# Editing a nanobody against a bacterial GNAT acetyltransferase domain protein

Target sequence: MLNLRRATEKDLLLLYDWANDSEVRKAAFNSRTIGMEDHSSWFLRKLTRSDSDIYIMEFENIPVGQIRFDEREERNSYLIDYSIDLKYRGKGFGSKIIELGMKAQMDKFRKDLEFIALVKNQNISSRKCFDKIGFRQDDRTEEFITYKYAGRYEK

Starting nanobody, numbered sequentially along the chain: QVQLVESGGGSVQAGGSLRLSCAASGYTDSIEIMGWFRQAPGKEREGVAALDTETGSTYYADSVKGRFTVSLDNAKNTVYLQMNSLKPEDTALYYCAAGTSKSDFALPPVVYRYWGQGTQVTVSA

A model of the two together, with the target as the first chain:
């Protein structure tokens, strides 16, 4: 059973470990290992901001991944960052967390939202997730694809 | 709200140097990345350099590596672009930008929420 909850300060170490996974670091523009002080400062500030929402997906009460929505246009357009715990990759949780996260974000604002994700060209599994959900490839360069999705709020 | 004001543009001969400045004001605690972009006539806006404001990590387009340096003065909320060994193809309107998200990528314009008005850089042969 999949459940989506908001991150709290108690998730600090969990998210630190997930962010320092080697494949997650390869996907980031800075591939270097993140220090604990930098992560803590960023995470605790991020939790207090109204323009960012961090969710944890749980499978049978076990955390399996995170998804964050950062405001691009006020209450209208959001950038997606997500990752799945190494132990749970290849099980379809990537597309699940994106779908559940978008629903949660639209439920929060009770309106249609635009979602944007940037995916490196070589990140085949993430591209498959966004393609499967129906994201449109809005732009493509030699390095990455920009995906966009017009989310529809369902009462 | 974040406001960005660029300065330091101008005309210079090939091989010369310029230093651009971008002063940030408003709710600057929300800024997670600062970037420099440029747009030449008839071309699309492209990322030039970026700096993670938390870690100080920097990123550069291949076309400017070794010639351009981005830096930040936190006390003044000001980001700089030092441009050395300038070439005519560096001629463009240069924009400062600020993002409130850490993305997998530092140079795509879509990750930047706030933009300055731009400052012109002209490099003559």
């Amino acid at each position: 059973m999949l459940n989506l909850r908001r991150a709290t300060e108690k998730d600090l170490l969990l998210l630190y470990d997930w962010a320092n996974d080697s494949e997650v670091r390869k996907a980031a523009f800075n591939s270097r290992t993140i220090g604990m002080e930098d992560h803590s400062s960023w995470f605790l500030r991020k939790l207090t901001r109204s323009d960012s929402d961090i969710y944890i997906m749980e499978f049978e009460n076990i955390p399996v991944g995170q998804i964050r929505f950062d405001e691009r246009e006020e209450r209208n357009s959001y950038l997606i960052d997500y990752s799945i715990d190494l132990k749970y990759r290849g099980k379809g949780f990537g597309s699940k967390i994106i779908e559940l996260g978008m629903k949660a974000q639209m439920d929060k604002f009770r309106k249609d939202l635009e979602f944007i994700a940037l995916v490196k060209n070589q990140n085949i599994s993430s591209r498959k997730c966004f393609d499967k959900i129906g994201f449109r490839q809005d732009d493509r360069t030699e390095e990455f694809i920009t995906y966009k999705y017009a989310g529809r709020y369902e009462k | 709200q974040v406001q960005l004001v660029e300065s330091g543009g101008g005309s210079v001969q090939a091989g010369g140097s310029l230093r651009l400045s971008c002063a940030a004001s408003g709710y600057t605690d929300s800024i997670e990345i600062m970037g420099w972009f440029r747009q030449a006539p008839g071309k699309e806006r492209e990322g030039v350099a970026a700096l993670d404001t938390e870690t100080g990590s920097t990123y550069y387009a291949d076309s400017v590596k070794g010639r351009f340096t981005v830096s930040l003065d936190n006390a003044k909320n000001t980001v700089y672009l030092q441009m050395n060994s300038l070439k005519p193809e560096d001629t463009a309107l240069y924009y400062c930008a600020a993002g409130t998200s850490k993305s997998d990528f530092a140079l795509p314009p879509v990750v930047y929420r706030y933009w300055g008005q731009g400052t012109q850089v002209t490099v003559s042969a």

All structures and binding changes here are computed predictions, unconfirmed by measurement.

## V110I

With V110I, binding would probably improve over the starting design. In CDR3, both valine and isoleucine rest against target I116 and L118 and make a backbone hydrogen bond to target R72. The extra carbon may fill this hydrophobic patch better. This variant becomes the template, the best design so far, on which further edits are made.

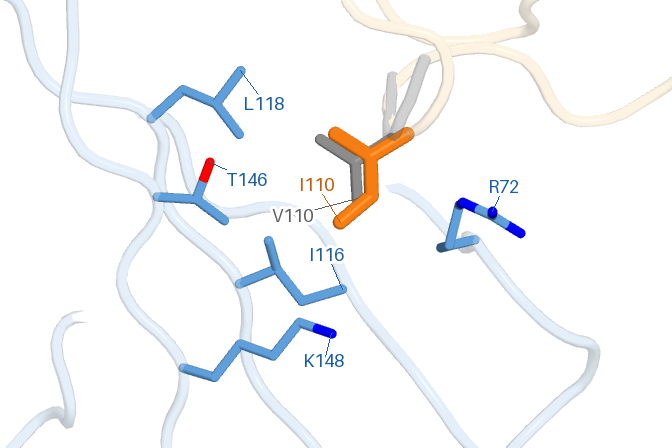
V110I, with the old side chain gray, the new one orange, and target residues including R72, I116 and L118 blue. In every panel, a dashed line is a polar contact in that particular model; the text goes by what most predictions agree on, which may be fewer bonds.

## S101T/D104T/P108L/Y112F

Compared with the template, S101T/D104T/P108L/Y112F ranks lower for predicted binding. Binder T101 keeps serine's hydrogen bond to target D70, and position 112 remains peripheral. However, binder T104 loses the backbone pairing with target F29, and L108 only grazes target L118, where proline met both L118 and F144. Either loss could loosen CDR3, and the template stays.

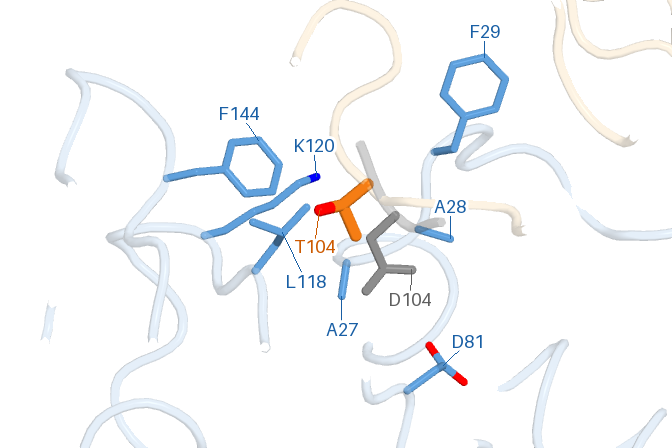
D104T near target A27, A28, F29 and D81.

## E54F/I110F/R113K

Bearing E54F/I110F/R113K, the binder is predicted to bind far less strongly. In CDR2, F54 trades polar bonds to target S41 and R45 for packing against W42 and R45. Binder F110 additionally reaches target T146, while K113 keeps the salt bridge to target E71 but loses D51. Binder S30, E32 and T100 also lose their bonds to target R49. No single edit can be blamed, and the set is dropped.

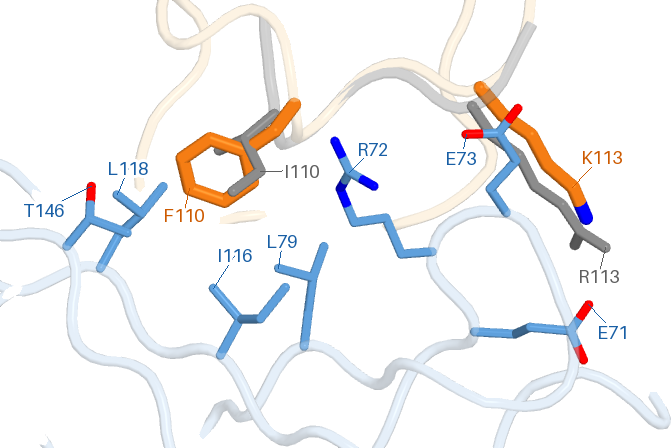
I110F and R113K with target E71, R72, I116 and L118.

## E32D/S101G/K102L

For E32D/S101G/K102L, the prediction is sharply reduced binding. In CDR1, the shorter D32 pairs with target R45 and K46, giving up W42 and R49. Binder G101 has no hydroxyl to offer target D70, and L102 loses lysine's packing against target W42. These losses may add up, and the template is unchanged.

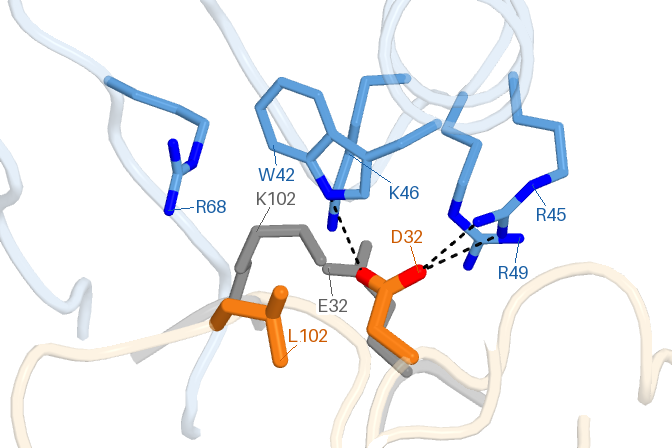
E32D and K102L with target W42, R45, K46, R49 and R68.

## E54L/S101E/K102V

With E54L/S101E/K102V, binding would probably be severely compromised, so the template stands. The complex cannot be modelled reliably, leaving no new contacts to interpret. One possibility is that binder E101 repels target D70, to which serine donates a hydrogen bond.

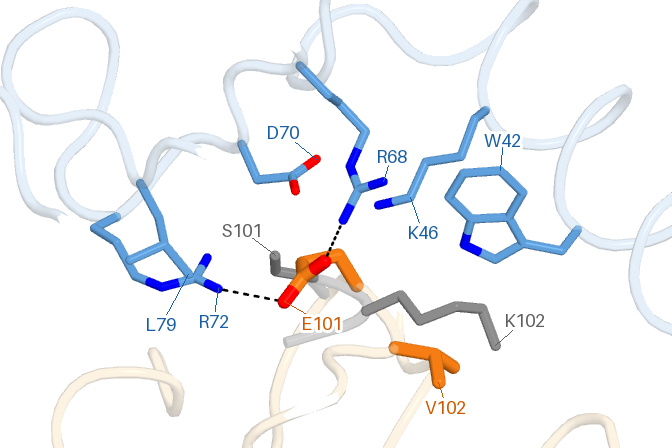
S101E and K102V with target W42, R68 and D70.

## D29N/E32N/T100I/Y112H

Against the template, D29N/E32N/T100I/Y112H ranks far lower for predicted binding. Neutral binder N32 loses the salt bridges to target K46 and R49 and the hydrogen bond to W42. Binder N29 gains a backbone bond to target R45, and I100 gains packing on target D51, D70 and E71 but releases R49. Binder H112 remains marginal. The missing charge is a plausible cause, though not isolated, and the variant is set aside.

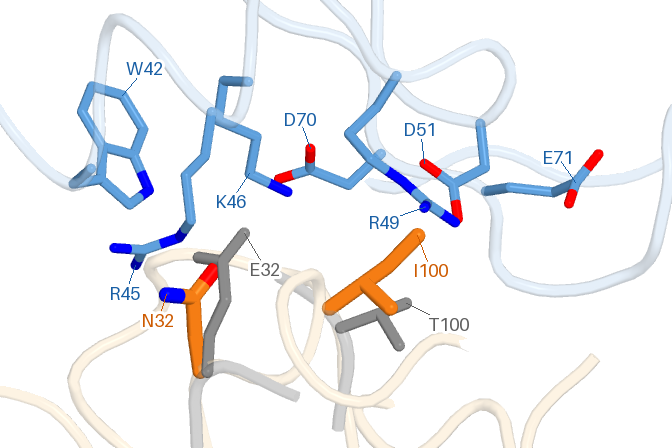
T100I and E32N with target W42, K46, R49 and D51.

## E54F/D104E/P108V

Carrying E54F/D104E/P108V, the binder is expected to bind more strongly. Binder F54 lies against target S41, W42 and R45, sacrificing a salt bridge but removing an acid from beside target D38. Binder E104 contacts target A28 and F29, without aspartate's backbone pairing or its closeness to target D81. Binder V108 preserves proline's contacts with target L118 and F144.

Relief of charge repulsion may explain the gain. E54F also appeared in a losing set, so an edit is hard to judge from one combination. All three enter the template.

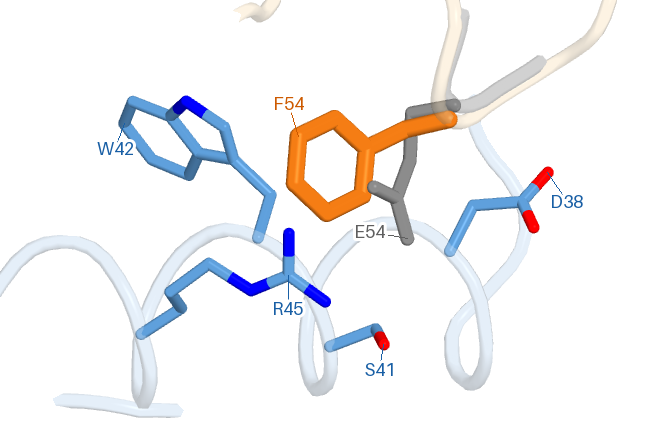
E54F with target D38, S41, W42 and R45.

## D29N

The prediction for D29N is essentially unchanged binding. In the current template, this CDR1 position makes a backbone hydrogen bond to target R45, and asparagine does the same. Its charge therefore seems dispensable. The template keeps D29.

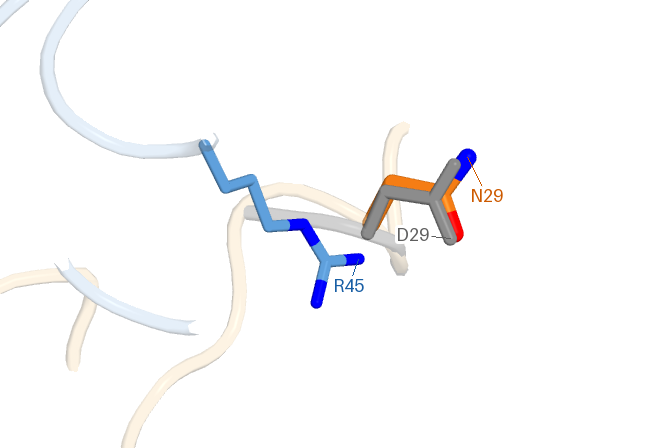
D29N beside target R45.

## S30R/T100I/V111T/Y112K

With S30R/T100I/V111T/Y112K, binding would probably suffer greatly. Binder R30 keeps its backbone bond to target R49 but brings a positive charge beside it. Binder I100 loses the backbone bond to target K46, T111 puts a polar group against target L118, and K112 only brushes target R72. Binder F54 also loses contact with target S41 and W42. Repulsion and poorer packing may both contribute, and the template stays.

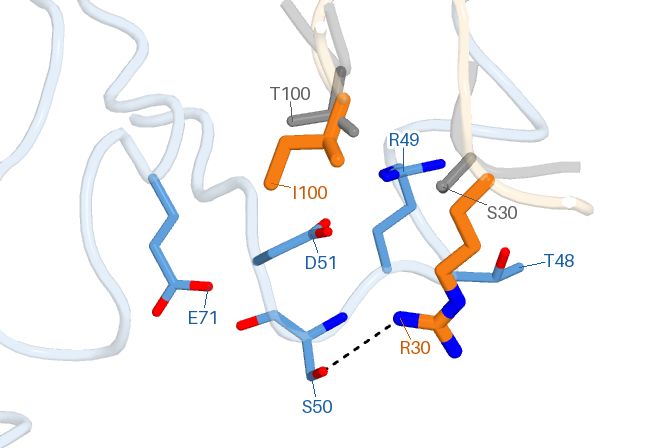
T100I and S30R with target R49, D51 and E71.

## D29N/E32D/S57W/R113K

Set against the template, D29N/E32D/S57W/R113K ranks higher for predicted binding. In CDR2, W57 replaces serine's hydrogen bond to target N30 with broad packing across target N30, R32, T33 and I34. Binder D32 this time retains the bonds to target W42, K46 and R49, while N29 shifts its backbone bond to target R49. Binder K113 holds target E71 and touches R72, but gives up D51.

The tryptophan's added surface is an attractive explanation, although no variant isolates it. All four edits are carried forward.

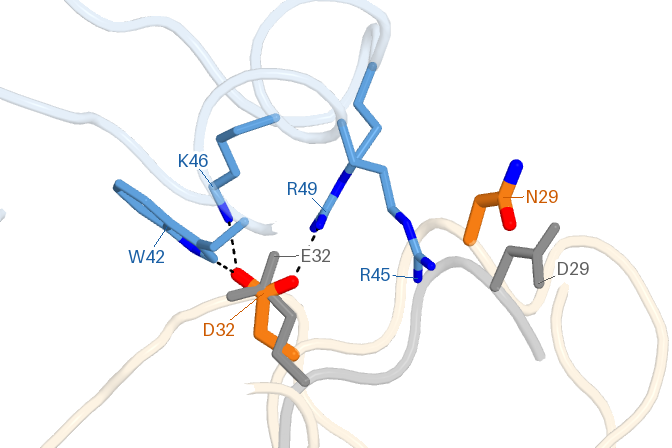
E32D and D29N with target W42, R45, K46 and R49.

## D32S

Bearing D32S, the binder is predicted to bind much less strongly. Short, neutral serine loses the salt bridges to target K46 and R49 and the hydrogen bond to W42. Neighbouring binder N29 and S30 also lose their backbone bonds to target R49. This single edit suggests that the acid anchors CDR1 on the basic patch, and D32 stays.

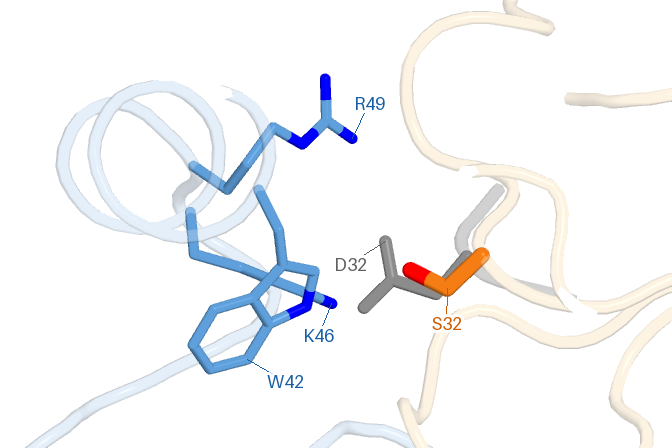
D32S with target W42, K46 and R49.

## Y59H

For Y59H, the predicted effect on binding is negligible. In CDR2, tyrosine only skims target N30, whereas histidine contacts target F29. Meanwhile, binder F105 leaves that same residue, and binder K102 loses its backbone bond to target R68. Gains and losses may cancel, and the template retains Y59.

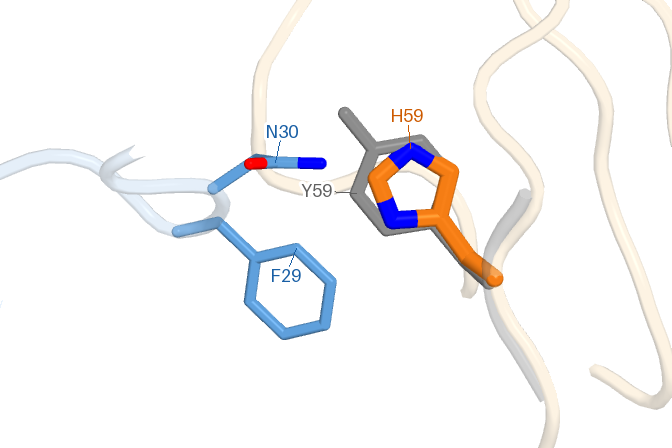
Y59H with target F29 and N30.

## D32E/S101H/E104D/I110V

With D32E/S101H/E104D/I110V, binding would probably be much weaker. Binder E32 keeps its partners, and D104 adds a salt bridge to target R25. Bulky binder H101 exchanges the hydrogen bond to target D70 for bonds to K46 and D51. Binder V110 loses target I116, reversing an earlier favorable edit, and binder N29 disengages from target R45 and R49. The new polar bonds apparently cannot compensate, and the set is dropped.

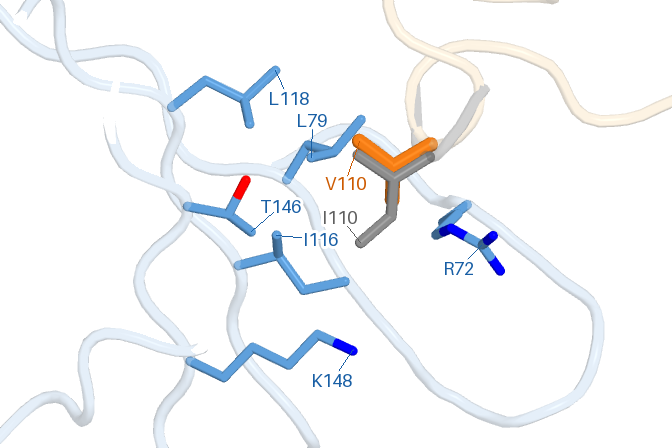
I110V with target R72, I116 and L118.

## F54S/V111W/K113E

Relative to the template, F54S/V111W/K113E ranks far lower for predicted binding and is discarded. No dependable binding arrangement emerges, so only the old contacts offer clues. Binder S54 removes the ring lying on target W42, W111 may crowd target L79 and L118, and E113 puts an acid where lysine paired with target E71.

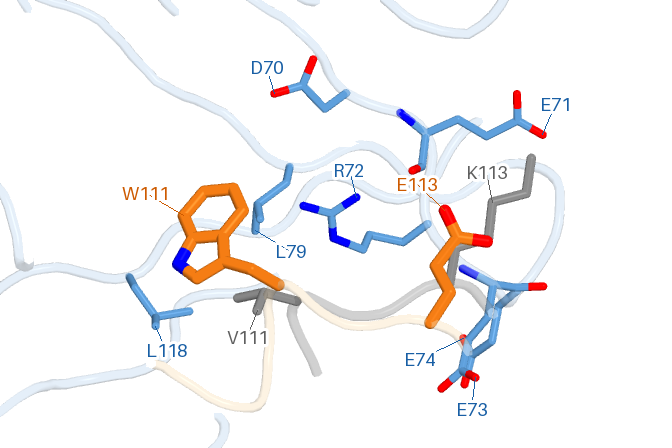
K113E and V111W with target E71, R72, L79 and L118.

## N29F/W57S/T100V/S101G

Carrying N29F/W57S/T100V/S101G, the binder is expected to bind about as strongly as before. Binder F29 lies against target R45 and R49, and binder V100 keeps the backbone bonds to target K46 and R49 while reaching D70. Binder S57 gives up tryptophan's broad packing, and G101 loses the hydrogen bond to target D70. New packing may offset these losses, so neither W57 nor S101 appears indispensable to the binder. The template stays.

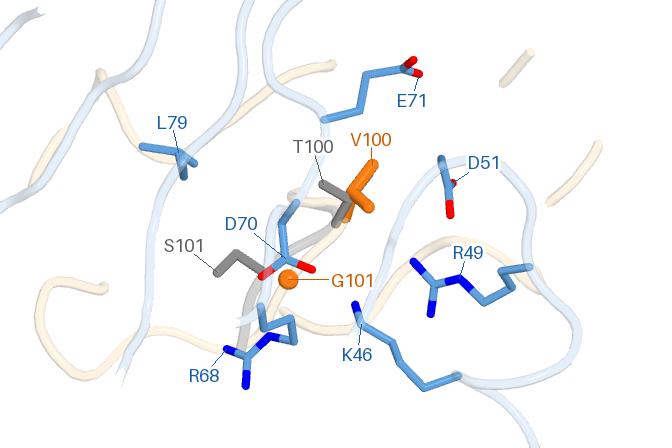
T100V and S101G with target K46, R49, D51 and D70.

## N29H/D32Y/T100I/Y112F

The prediction for N29H/D32Y/T100I/Y112F is greatly reduced binding. Binder Y32 rests on target W42, R45 and K46 but cannot form aspartate's salt bridges. Binder H29, S30 and I100 lose their backbone bonds to target R49, and F112 makes no lasting contact. Aromatic packing seems a poor substitute for the acid, although the other edits may contribute. None is kept.

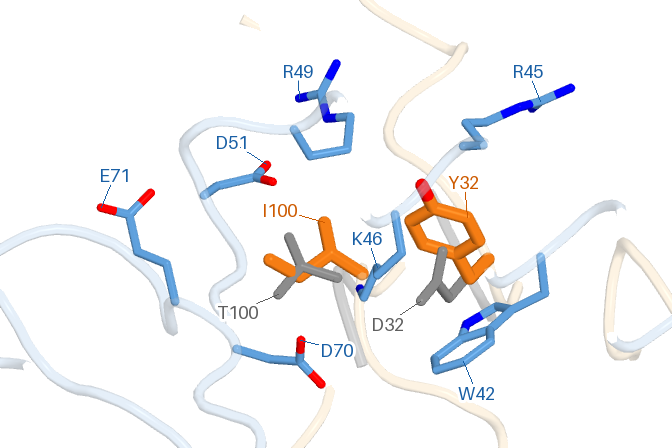
T100I and D32Y with target W42, R45, K46 and R49.

## S30F

With S30F, binding would probably be weakened. Binder F30 keeps the backbone bond to target R49 and adds packing there, but binder N29 loses its contacts with target R45 and R49. The ring may displace its neighbour at a greater cost than it repays. Serine stays.

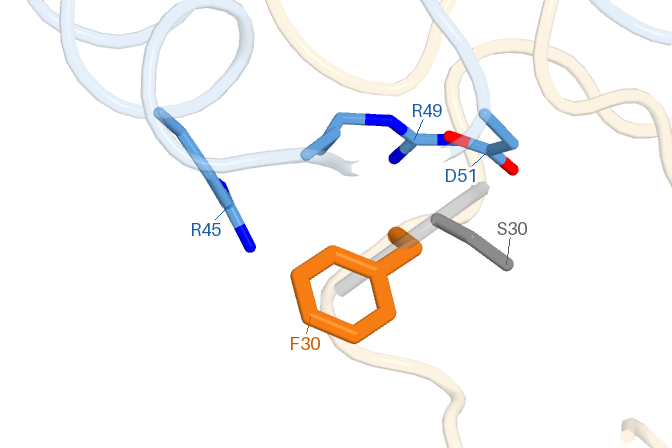
S30F with target R45, R49 and D51.

## F54L

Compared with the template, F54L ranks lower for predicted binding. Leucine still meets target S41 and W42, but contacts D38 in place of R45. Elsewhere, binder D32 gains a salt bridge to target R45, while binder Q1 and K102 lose hydrogen bonds. A flat ring probably covers this helix face better than a branched side chain, and F54 is retained.

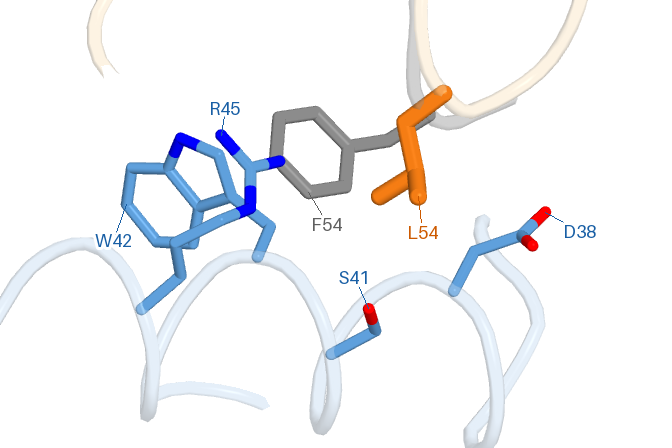
F54L with target D38, S41, W42 and R45.

## The final design

The best design carries D29N/E32D/E54F/S57W/D104E/P108V/V110I/R113K. Its predicted binding is far better than that of the start, and its interface is modelled with confidence.

Final sequence: QVQLVESGGGSVQAGGSLRLSCAASGYTNSIDIMGWFRQAPGKEREGVAALDTFTGWTYYADSVKGRFTVSLDNAKNTVYLQMNSLKPEDTALYYCAAGTSKSEFALVPIVYKYWGQGTQVTVSA

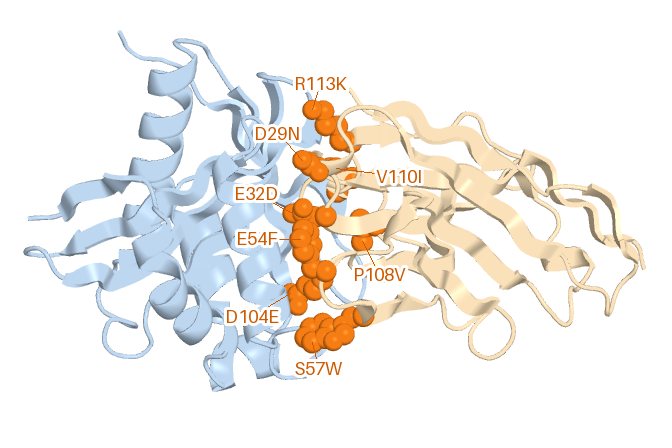
The final complex, with the target pale blue, the binder pale orange, and side chains that differ from the start as orange spheres.

## What this target wants from a binder

In CDR1, the predictions favor an acid at position 32, facing target W42, K46 and R49, and a small serine at 30. In CDR2, they favor phenylalanine over leucine at 54, against the target helix. Tryptophan at 57 covers the adjoining target loop, though its support comes only from combined edits.

In CDR3, they favor hydrophobic side chains at 105, 108, 110 and 111 over the strands around target L118, with isoleucine preferred to valine at 110. Binder F105 is never edited, so its role rests on contacts alone. The best design also has glutamate at 104 against target A28 and F29, and a positive charge at 113 beside target E71.

The predictions argue against removing the acid at binder position 32 or adding bulk at 30. Isoleucine at 100 and residues larger than serine at 101 occur only in losing combinations, which is weaker evidence for avoiding them.